Side-chain replacements in a minibinder against glutamyl-tRNA amidotransferase

The target was glutamyl-tRNA amidotransferase from the Parcubacteria group, possibly a single domain of it: MSLQKNIEKDLQTALKDKHQGKLNTLRLLKSALHNKNIELKSKEELSDDQVIAIIRQEVKRRRDSIEAFQQGNRPELAEKEQREMDILSIYLPAMISEDALENIIDQVIAAGYDNFGQVMKEVMSRTEGKADGKTVQQLVKAKLST

The starting design was a helical minibinder of 75 residues: MSDEEAERAVLLFAAKNRGQIVYLLRRGMPPEAIAEYLAKKLLELLGEGSSRLYNLFRSDFKRIIEEIEERLQRQ

Computed backbone of the complex, before any changes:
């Protein structure tokens, strides 16, 4: 079952269970996915990668807001954002360990990819969305500057 | 940094972060608090620590954010 269909199923479950916080969060996510379909001028189901990208954007938005509410001494608002972020994060793939990522980077370099762009492209391909691009960039830069 | 350069930096940063400003306003954060947050973020980005620039940034951000808030209320 596609990630988008799983989200829709969970939205219906949250409605049936009267889980208001989860329902509100998933309705906002469904709206963001719908807006992406409009942007693409497509009624076809979004790919799992497209859905993941949108979820990461929504998570980042909430992470930044938690920081802002904490600085503004609004911890109740920060807690609400944290709960929404936790709900959204369920749909993200488990992140690869730093040790496993370093091994993949070493394998890519050993395979003959030797410039930053080539290494980044191949590492991101092999990690299949399970590695944070900023983390990969930092590690690749470190490995290639030696 | 001149006052003119500071105003331009604030305008560019606010434009880049308009989506976050609208989001924070809708989640209940008042314009003054958002302005303080963005002023600190802009100072950090620029590597600056001046209280003059902080106050200038905060004031300019607050004005822009209040204009955004006003437009949201008309809708």
């Amino acid at each position: 079952m596609s990630l988008q269909k799983n989200i829709e199923k969970d939205l219906q479950t949250a409605l049936k269970d009267k889980h208001q916080g989860k329902l509100n969060t998933l309705r906002l996510l469904k709206s963001a996915l719908h807006n992406k379909n409009i942007e693409l001028k497509s009624k076809e189901e979004l790919s799992d990668d497209q859905v993941i990208a949108i979820i990461r954007q929504e998570v980042k938005r909430r992470r930044d807001s938690i920081e802002a509410f904490q600085q503004g001494n609004r911890p109740e608002l920060a807690e609400k954002e944290q709960r929404e972020m936790d709900i959204l994060s369920i749909y993200l793939p488990a992140m690869i360990s730093e040790d496993a990522l370093e091994n993949i980077i070493d394998q890519v370099i050993a395979a003959g990819y030797d410039n930053f762009g080539q290494v980044m492209k191949e590492v991101m391909s092999r990690t299949e969305g399970k590695a944070d691009g900023k983390t990969v960039q930092q590690l690749v830069k470190a490995k290639l500057s030696t | 940094m001149s006052d003119e350069e500071a105003e331009r930096a604030v305008l560019l940063f606010a434009a880049k972060n308009r989506g976050q400003i609208v989001y924070l306003l809708r989640r209940g954060m008042p314009p003054e608090a958002i302005a303080e947050y963005l002023a600190k973020k802009l100072l950090e980005l620029l590597g600056e620590g001046s209280s003059r620039l902080y106050n200038l940034f905060r004031s300019d951000f607050k004005r822009i954010i209040e204009e955004i808030e006003e437009r949201l209320q008309r809708q």

The site was a mostly helical surface on the target. Ser65, Ala68 and Phe69 formed an uncharged patch, bordered by basic Arg61 and Arg62 and acidic Asp64, Glu67, Glu81 and Glu84. The starting binder met this surface with Tyr23, Leu24 and Arg27 from its first helix, Gly28 and Met29 from the following loop, and Tyr37 and Lys41 from its second helix. All structures and binding outcomes here were computed, and none was measured.

The first trial made the replacement Met29Leu in the binder's loop, and the modelled interaction got much stronger. Leucine lay against target Ala68 and Phe69, just as methionine had. Elsewhere, binder Gln20 gained a hydrogen bond to target Ser65, and binder Arg27 was no longer close to the like charge of target Lys80. The branched, less flexible leucine may have seated the loop better on this nonpolar patch, although its unchanged partners do little to explain so large a gain. This design became the current lead.

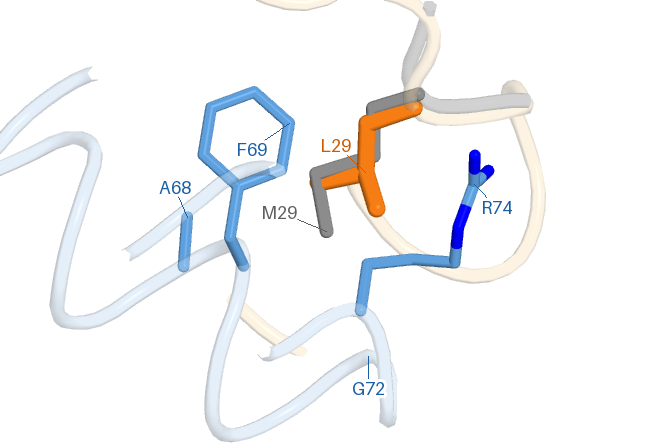
Met29Leu is shown beside target Ala68, Phe69, Gly72 and Arg74, with the old side chain in gray, the new one in orange and the target's residues in blue. Here and below, any dashes link polar atoms that lie close in one sampled model; the text goes by what most predictions agree on, which may be fewer bonds.

In the second trial, Leu24His in the binder's first helix had a strongly negative predicted effect. Leucine had covered target Ser65, Ala68 and Phe69. The histidine variant could not be placed reliably on the target, so there were no new contacts to inspect. A polar ring was plausibly a poor substitute for an aliphatic side chain over alanine and phenylalanine, and Leu24 stayed.

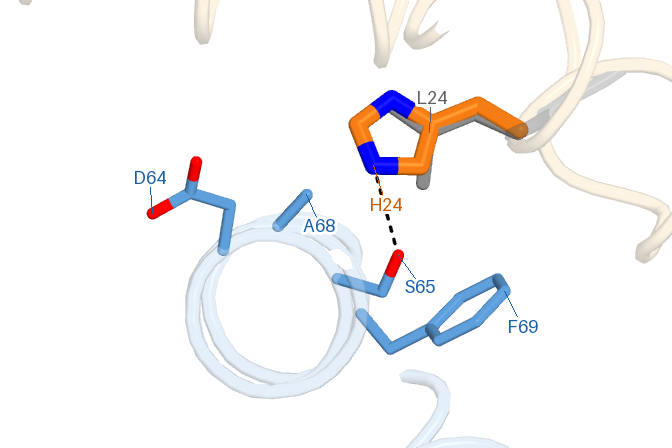
Leu24His is shown with target Asp64, Ser65, Ala68 and Phe69.

The third trial combined Tyr37Trp and Lys40Asn in the binder's second helix, and the result was superior to the current lead by the score. Tyrosine had rested on target Glu67, Ala68 and Gln71, with hydrogen bonds to Glu67 and the backbone of Asp64. Tryptophan gave up that backbone bond but kept the other contacts and extended the packing to Asp64. At binder position 40, lysine had lain against target Gln71, which the shorter asparagine only grazed. The broader indole ring could account for the gain, but the two replacements arrived together and neither can be credited alone. Both were carried forward into the current lead.

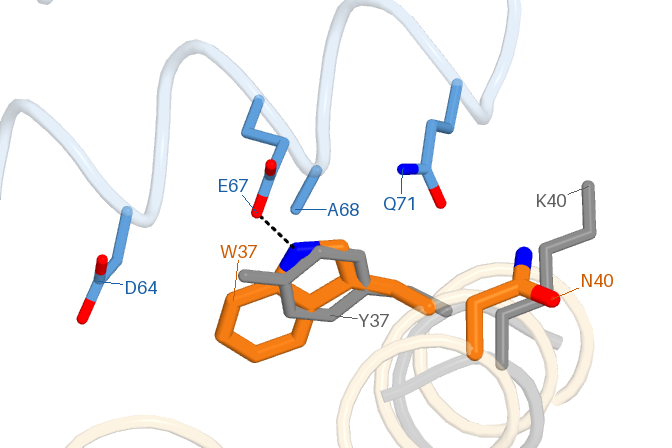
Tyr37Trp and Lys40Asn are shown with target Asp64, Glu67, Ala68 and Gln71.

The fourth trial paired Glu32Ser in the binder's second helix with Ile65Val in its third, and the predicted effect was about neutral. Neither position made a lasting contact with the target before or after, so removing a charge and trimming a nonpolar side chain had no evident bearing on the interface. The pair was not retained.

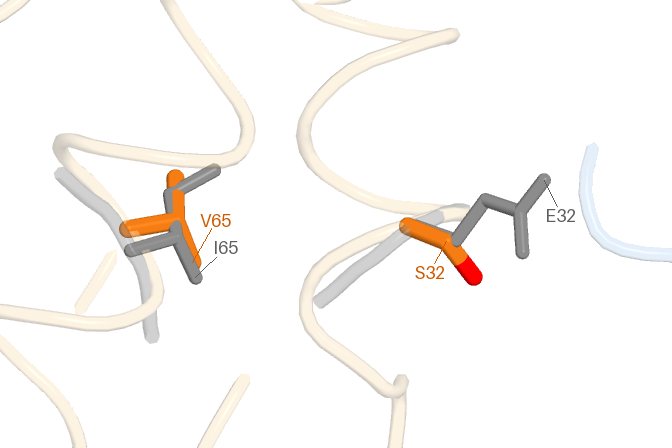
The binder's Glu32Ser and Ile65Val are shown, with no target residue near enough to draw.

With Pro30Ser in the binder's loop, the fifth trial left the modelled interaction essentially unchanged. Although next to Leu29, neither proline nor serine engaged the target steadily, and the backbone restraint of proline seemed to matter little here. The current lead kept Pro30.

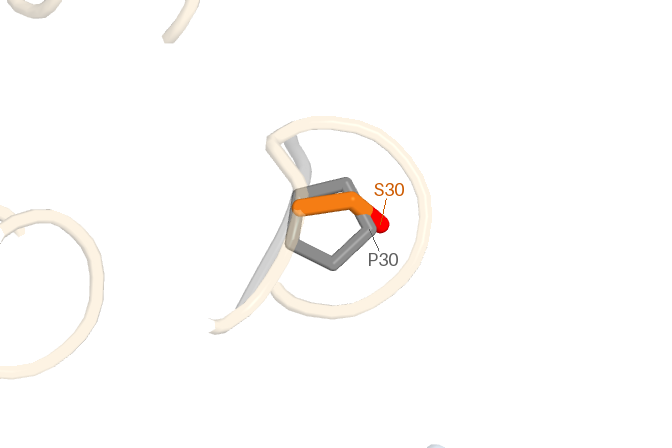
Pro30Ser is shown, with no target residue within drawing range.

The sixth trial reversed a charge in the binder's first helix with Arg27Glu, and the modelled interaction got much weaker. Arginine had formed salt bridges with target Glu81 and Glu84 while leaning on Phe69. Glutamate still touched Phe69 but lost the bridges. Binder Tyr23 also lost its packing against target Arg61, while binder Lys41 gained a salt bridge to target Asp64. The acidic pair apparently mattered more to position 27 than the nearby positive charge of target Arg62, and arginine was retained.

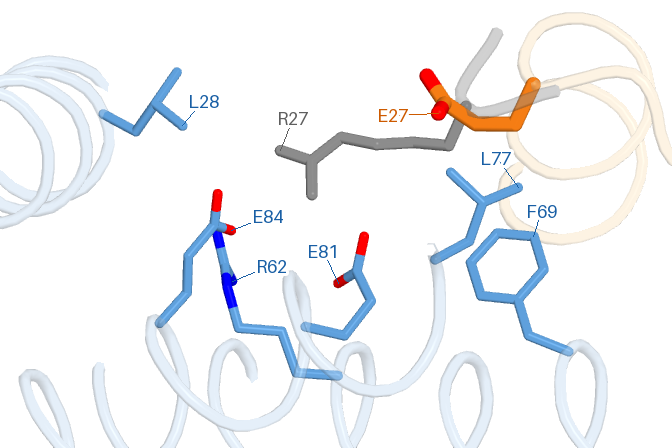
Arg27Glu is shown among target residues including Arg62, Phe69, Glu81 and Glu84.

Trp37Met, in the binder's second helix, made the seventh trial far inferior by the score. Tryptophan had spanned target Asp64, Glu67, Ala68 and Gln71 and hydrogen bonded to Glu67, whereas methionine touched only Ala68. The salt bridge from binder Lys41 to target Glu67 disappeared too. A narrow, flexible chain with no hydrogen bond donor presumably could not replace a flat ring lying along the target helix. Trp37 remained.

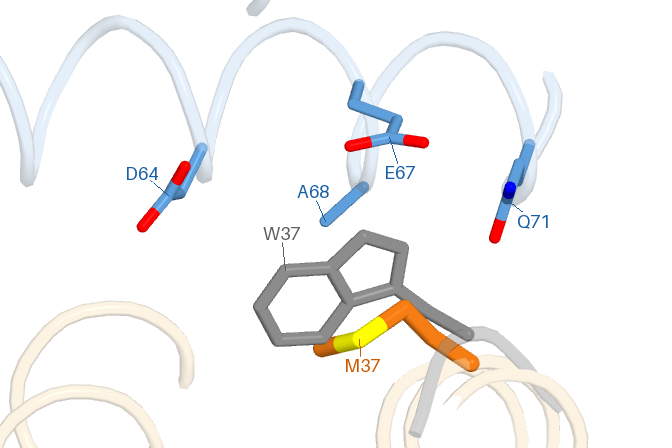
Trp37Met is shown opposite target Asp64, Glu67, Ala68 and Gln71.

The eighth trial introduced Gln20Glu and Arg27Met into the binder's first helix, with a large negative predicted effect. Glutamine had hydrogen bonded to target Arg61, including its backbone, and to Ser65. Glutamate let go of Arg61 and made its packing and hydrogen bonds with Ser65 alone. Methionine preserved the contact with target Phe69 but had no charge to offer Glu81 and Glu84. New contacts from binder Tyr23 to target Phe69 and from binder Lys41 to target Asp64 did not compensate. The missing salt bridges echoed Arg27Glu, though either replacement could have contributed, and neither was kept.

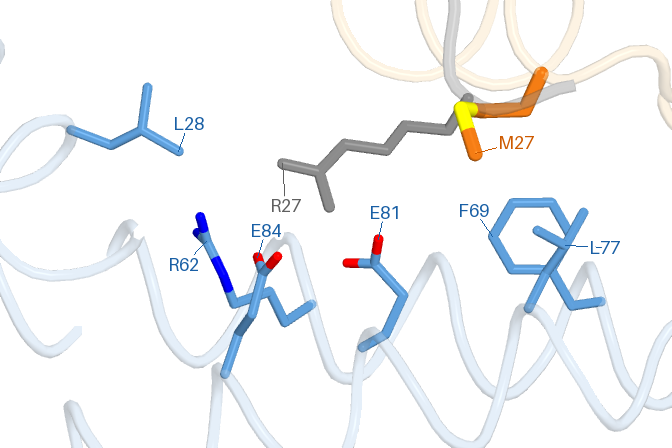
Arg27Met is shown with target Leu28, Arg62, Phe69, Leu77, Glu81 and Glu84.

In the ninth trial, Tyr23Arg in the binder's first helix made the modelled interaction weaker. Tyrosine had fitted against target Arg61, Ser65 and Glu81, with a hydrogen bond to Glu81. Arginine formed salt bridges with Glu81 and Glu84, but it left Ser65 and lay against Arg61 and Arg62, close to the latter's positive charge. Since binder Arg27 already paired with those glutamates in the current lead, another cation probably added too little to offset the repulsion and the loss of the ring. Tyr23 stayed.

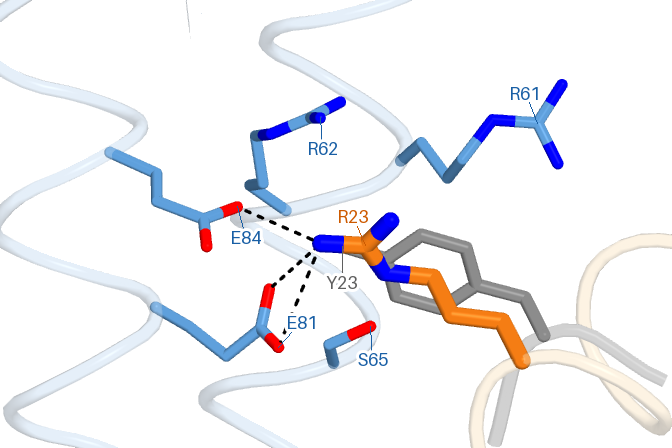
Tyr23Arg is shown with target Arg61, Arg62, Ser65, Glu81 and Glu84.

The tenth trial put Leu24Tyr in the binder's first helix and Ala33Ser in its second, and this variant was far inferior to the current lead by the score. Tyrosine touched the same target residues as leucine, Ser65, Ala68 and Phe69, while position 33 only brushed target Gly72 in either form. The differences lay among their neighbours. Binder Gln20 lost its bond to the backbone of target Arg61, binder Tyr23 exchanged Arg61 for Phe69 as a packing partner, and binder Arg27 was no longer near target Arg62. This suggested that the bulkier ring displaced the first helix, although a role for the serine was not excluded. Both replacements were dropped.

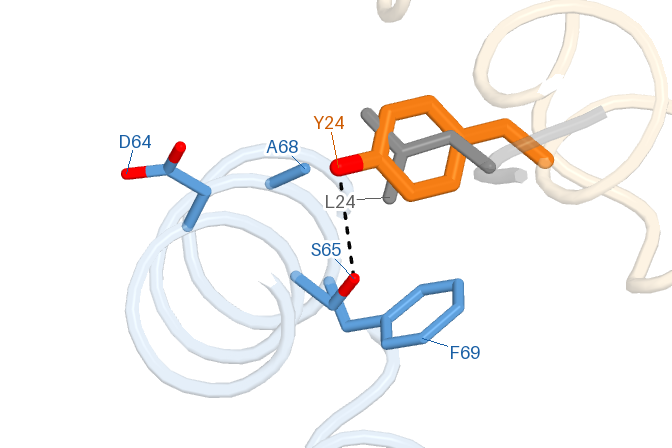
Leu24Tyr is shown against target Asp64, Ser65, Ala68 and Phe69.

The eleventh trial repeated Leu24His, now in a binder carrying Trp37 and Asn40, and the predicted effect was again strongly negative. This time there was a pose to examine. Histidine reached target Ser65 and Ala68 but lacked leucine's contact with Phe69. Binder Gln20 lost its hydrogen bond to Ser65 and came to rest against target Asp64. Taken with the tyrosine variant, this pointed to a need for both the shape and the nonpolar character of leucine, which was retained.

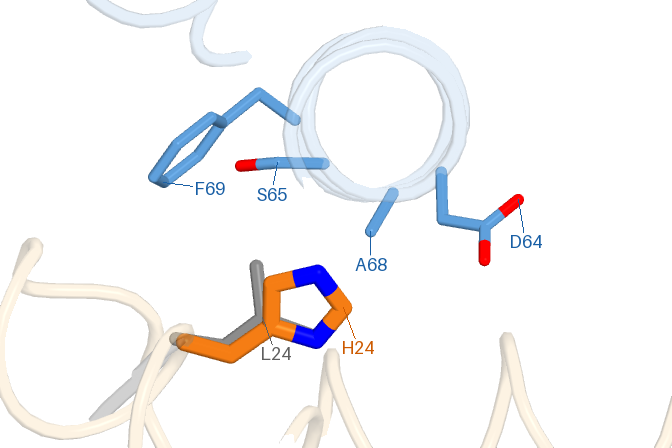
Leu24His is shown facing target Asp64, Ser65, Ala68 and Phe69.

When the twelfth trial combined Gln20Glu and Leu24Gln in the binder's first helix, the modelled interaction got far weaker. No trustworthy pose emerged, so the fate of the hydrogen bonds to target Arg61 and Ser65, and of the packing over Ser65, Ala68 and Phe69, could not be followed. An amide over that largely nonpolar patch would be expected to carry a cost, but its share could not be separated from that of the new charge. The current lead stood.

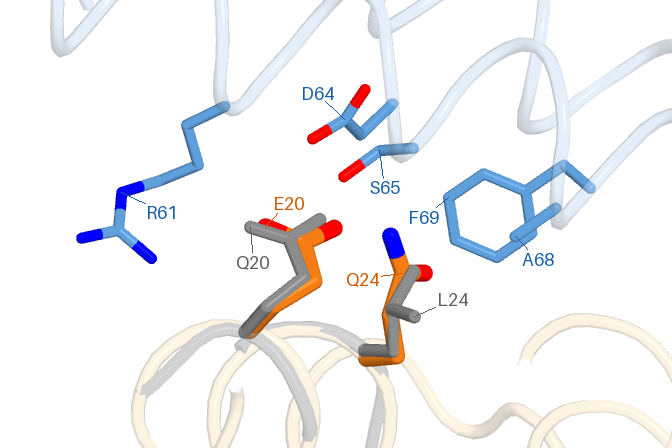
Gln20Glu and Leu24Gln are laid onto the earlier design's pose, beside target Arg61, Asp64, Ser65, Ala68 and Phe69.

The thirteenth trial, Arg58His in the binder's third helix, was roughly level with the current lead by the score. Neither side chain had a stable partner on the target, consistent with the indifference to size and charge. The replacement was not adopted.

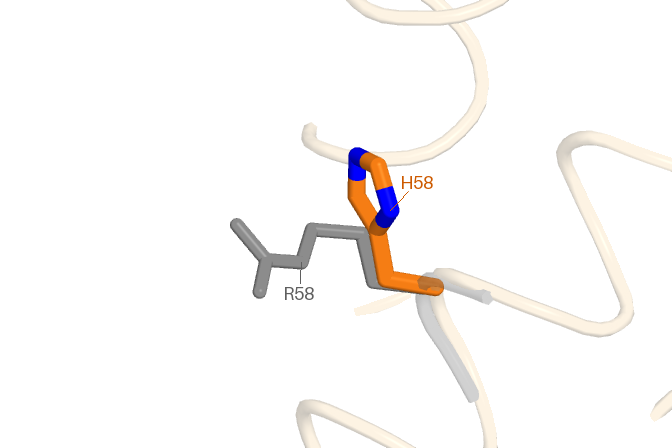
The binder's Arg58His is shown, with no target residue close enough to appear.

The fourteenth trial made Tyr23His in the binder's first helix and Trp37Ser in its second, and the predicted effect was negative. Histidine stayed against target Arg61 and hydrogen bonded to Ser65 and Glu81, but no longer packed against those two as tyrosine had. Serine touched target Ala68 and hydrogen bonded to Gln71, giving up tryptophan's wider coverage and its bond to Glu67. Binder Lys41 gained a salt bridge to target Asp64. The new polar contacts may have repaid part of the lost packing, though the two replacements could not be judged separately. Neither was carried forward.

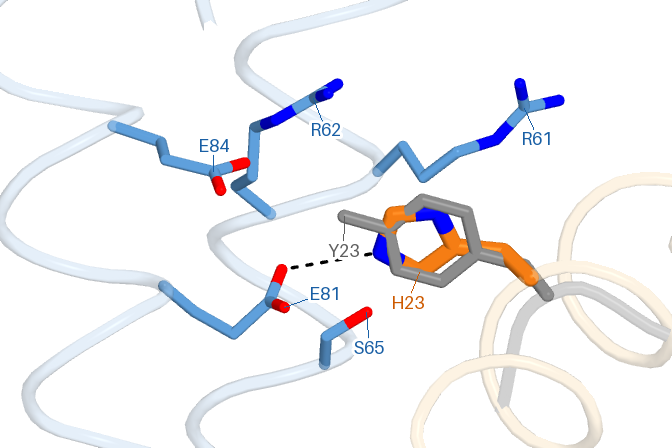
Tyr23His is shown among target Arg61, Arg62, Ser65, Glu81 and Glu84.

With Gln20Lys in the binder's first helix, the fifteenth trial gave a weaker modelled interaction. Lysine formed a salt bridge to target Asp64 in place of glutamine's hydrogen bonds to Arg61 and Ser65. An amide can both donate and accept hydrogen bonds, whereas lysine's ammonium group only donates, which may explain why the neutral residue suited this spot better. Gln20 was kept.

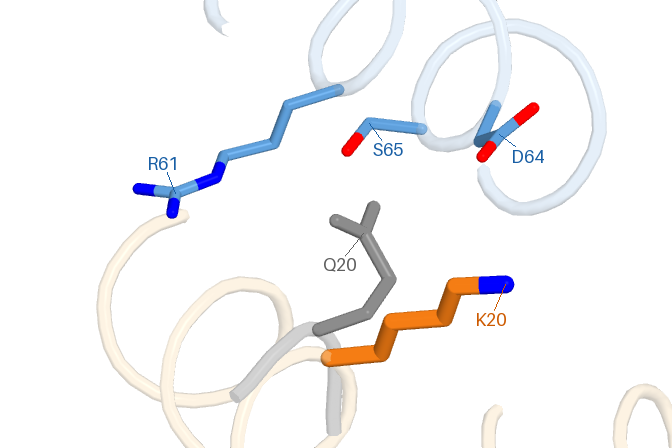
Gln20Lys is shown with target Arg61, Asp64 and Ser65.

In the sixteenth trial, Lys62Leu in the binder's third helix had no appreciable predicted effect. Neither the charged nor the nonpolar side chain held a contact with the target, and the current lead was left as it was.

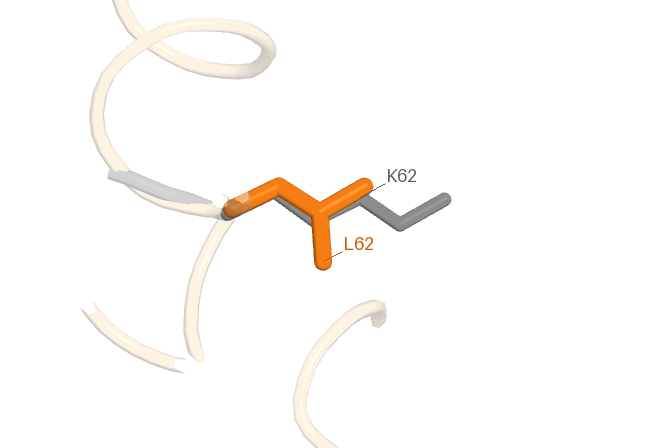
The binder's Lys62Leu is shown, with no target residue near enough to include.

The best design overall was the one from the third trial, carrying Met29Leu, Tyr37Trp and Lys40Asn. It was far superior to the start by the score, and its interface was predicted with confidence.

Its sequence was: MSDEEAERAVLLFAAKNRGQIVYLLRRGLPPEAIAEWLANKLLELLGEGSSRLYNLFRSDFKRIIEEIEERLQRQ

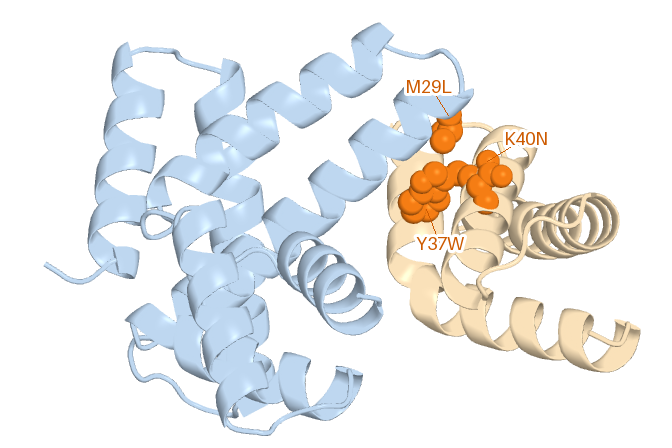
The whole final complex is shown with the target in pale blue, the binder in pale orange and the side chains changed by Met29Leu, Tyr37Trp and Lys40Asn as orange spheres.

Against this target, the predictions favored aliphatic packing over Ala68 and Phe69, supplied by leucines at binder positions 24 and 29. Around that centre they favored a neutral amide at binder position 20 for target Arg61 and Ser65, tyrosine at 23 across Arg61, Ser65 and Glu81, and positively charged arginine at 27 for Glu81 and Glu84. On the binder's second helix, they favored a broad aromatic hydrogen bond donor at 37, lying over target Asp64, Glu67, Ala68 and Gln71, with binder Lys41 beside it bridging to Glu67.

The predictions went against designs with a ring or polar group at binder position 24, no positive charge at 27, a small or flexible residue at 37, or a charge at 20 or 23, although some of those replacements were seen only in pairs. New salt bridges did not make up for lost packing and hydrogen bonds, and replacements away from the interface, at binder positions 30, 32, 58, 62 and 65, left predicted binding about where it was.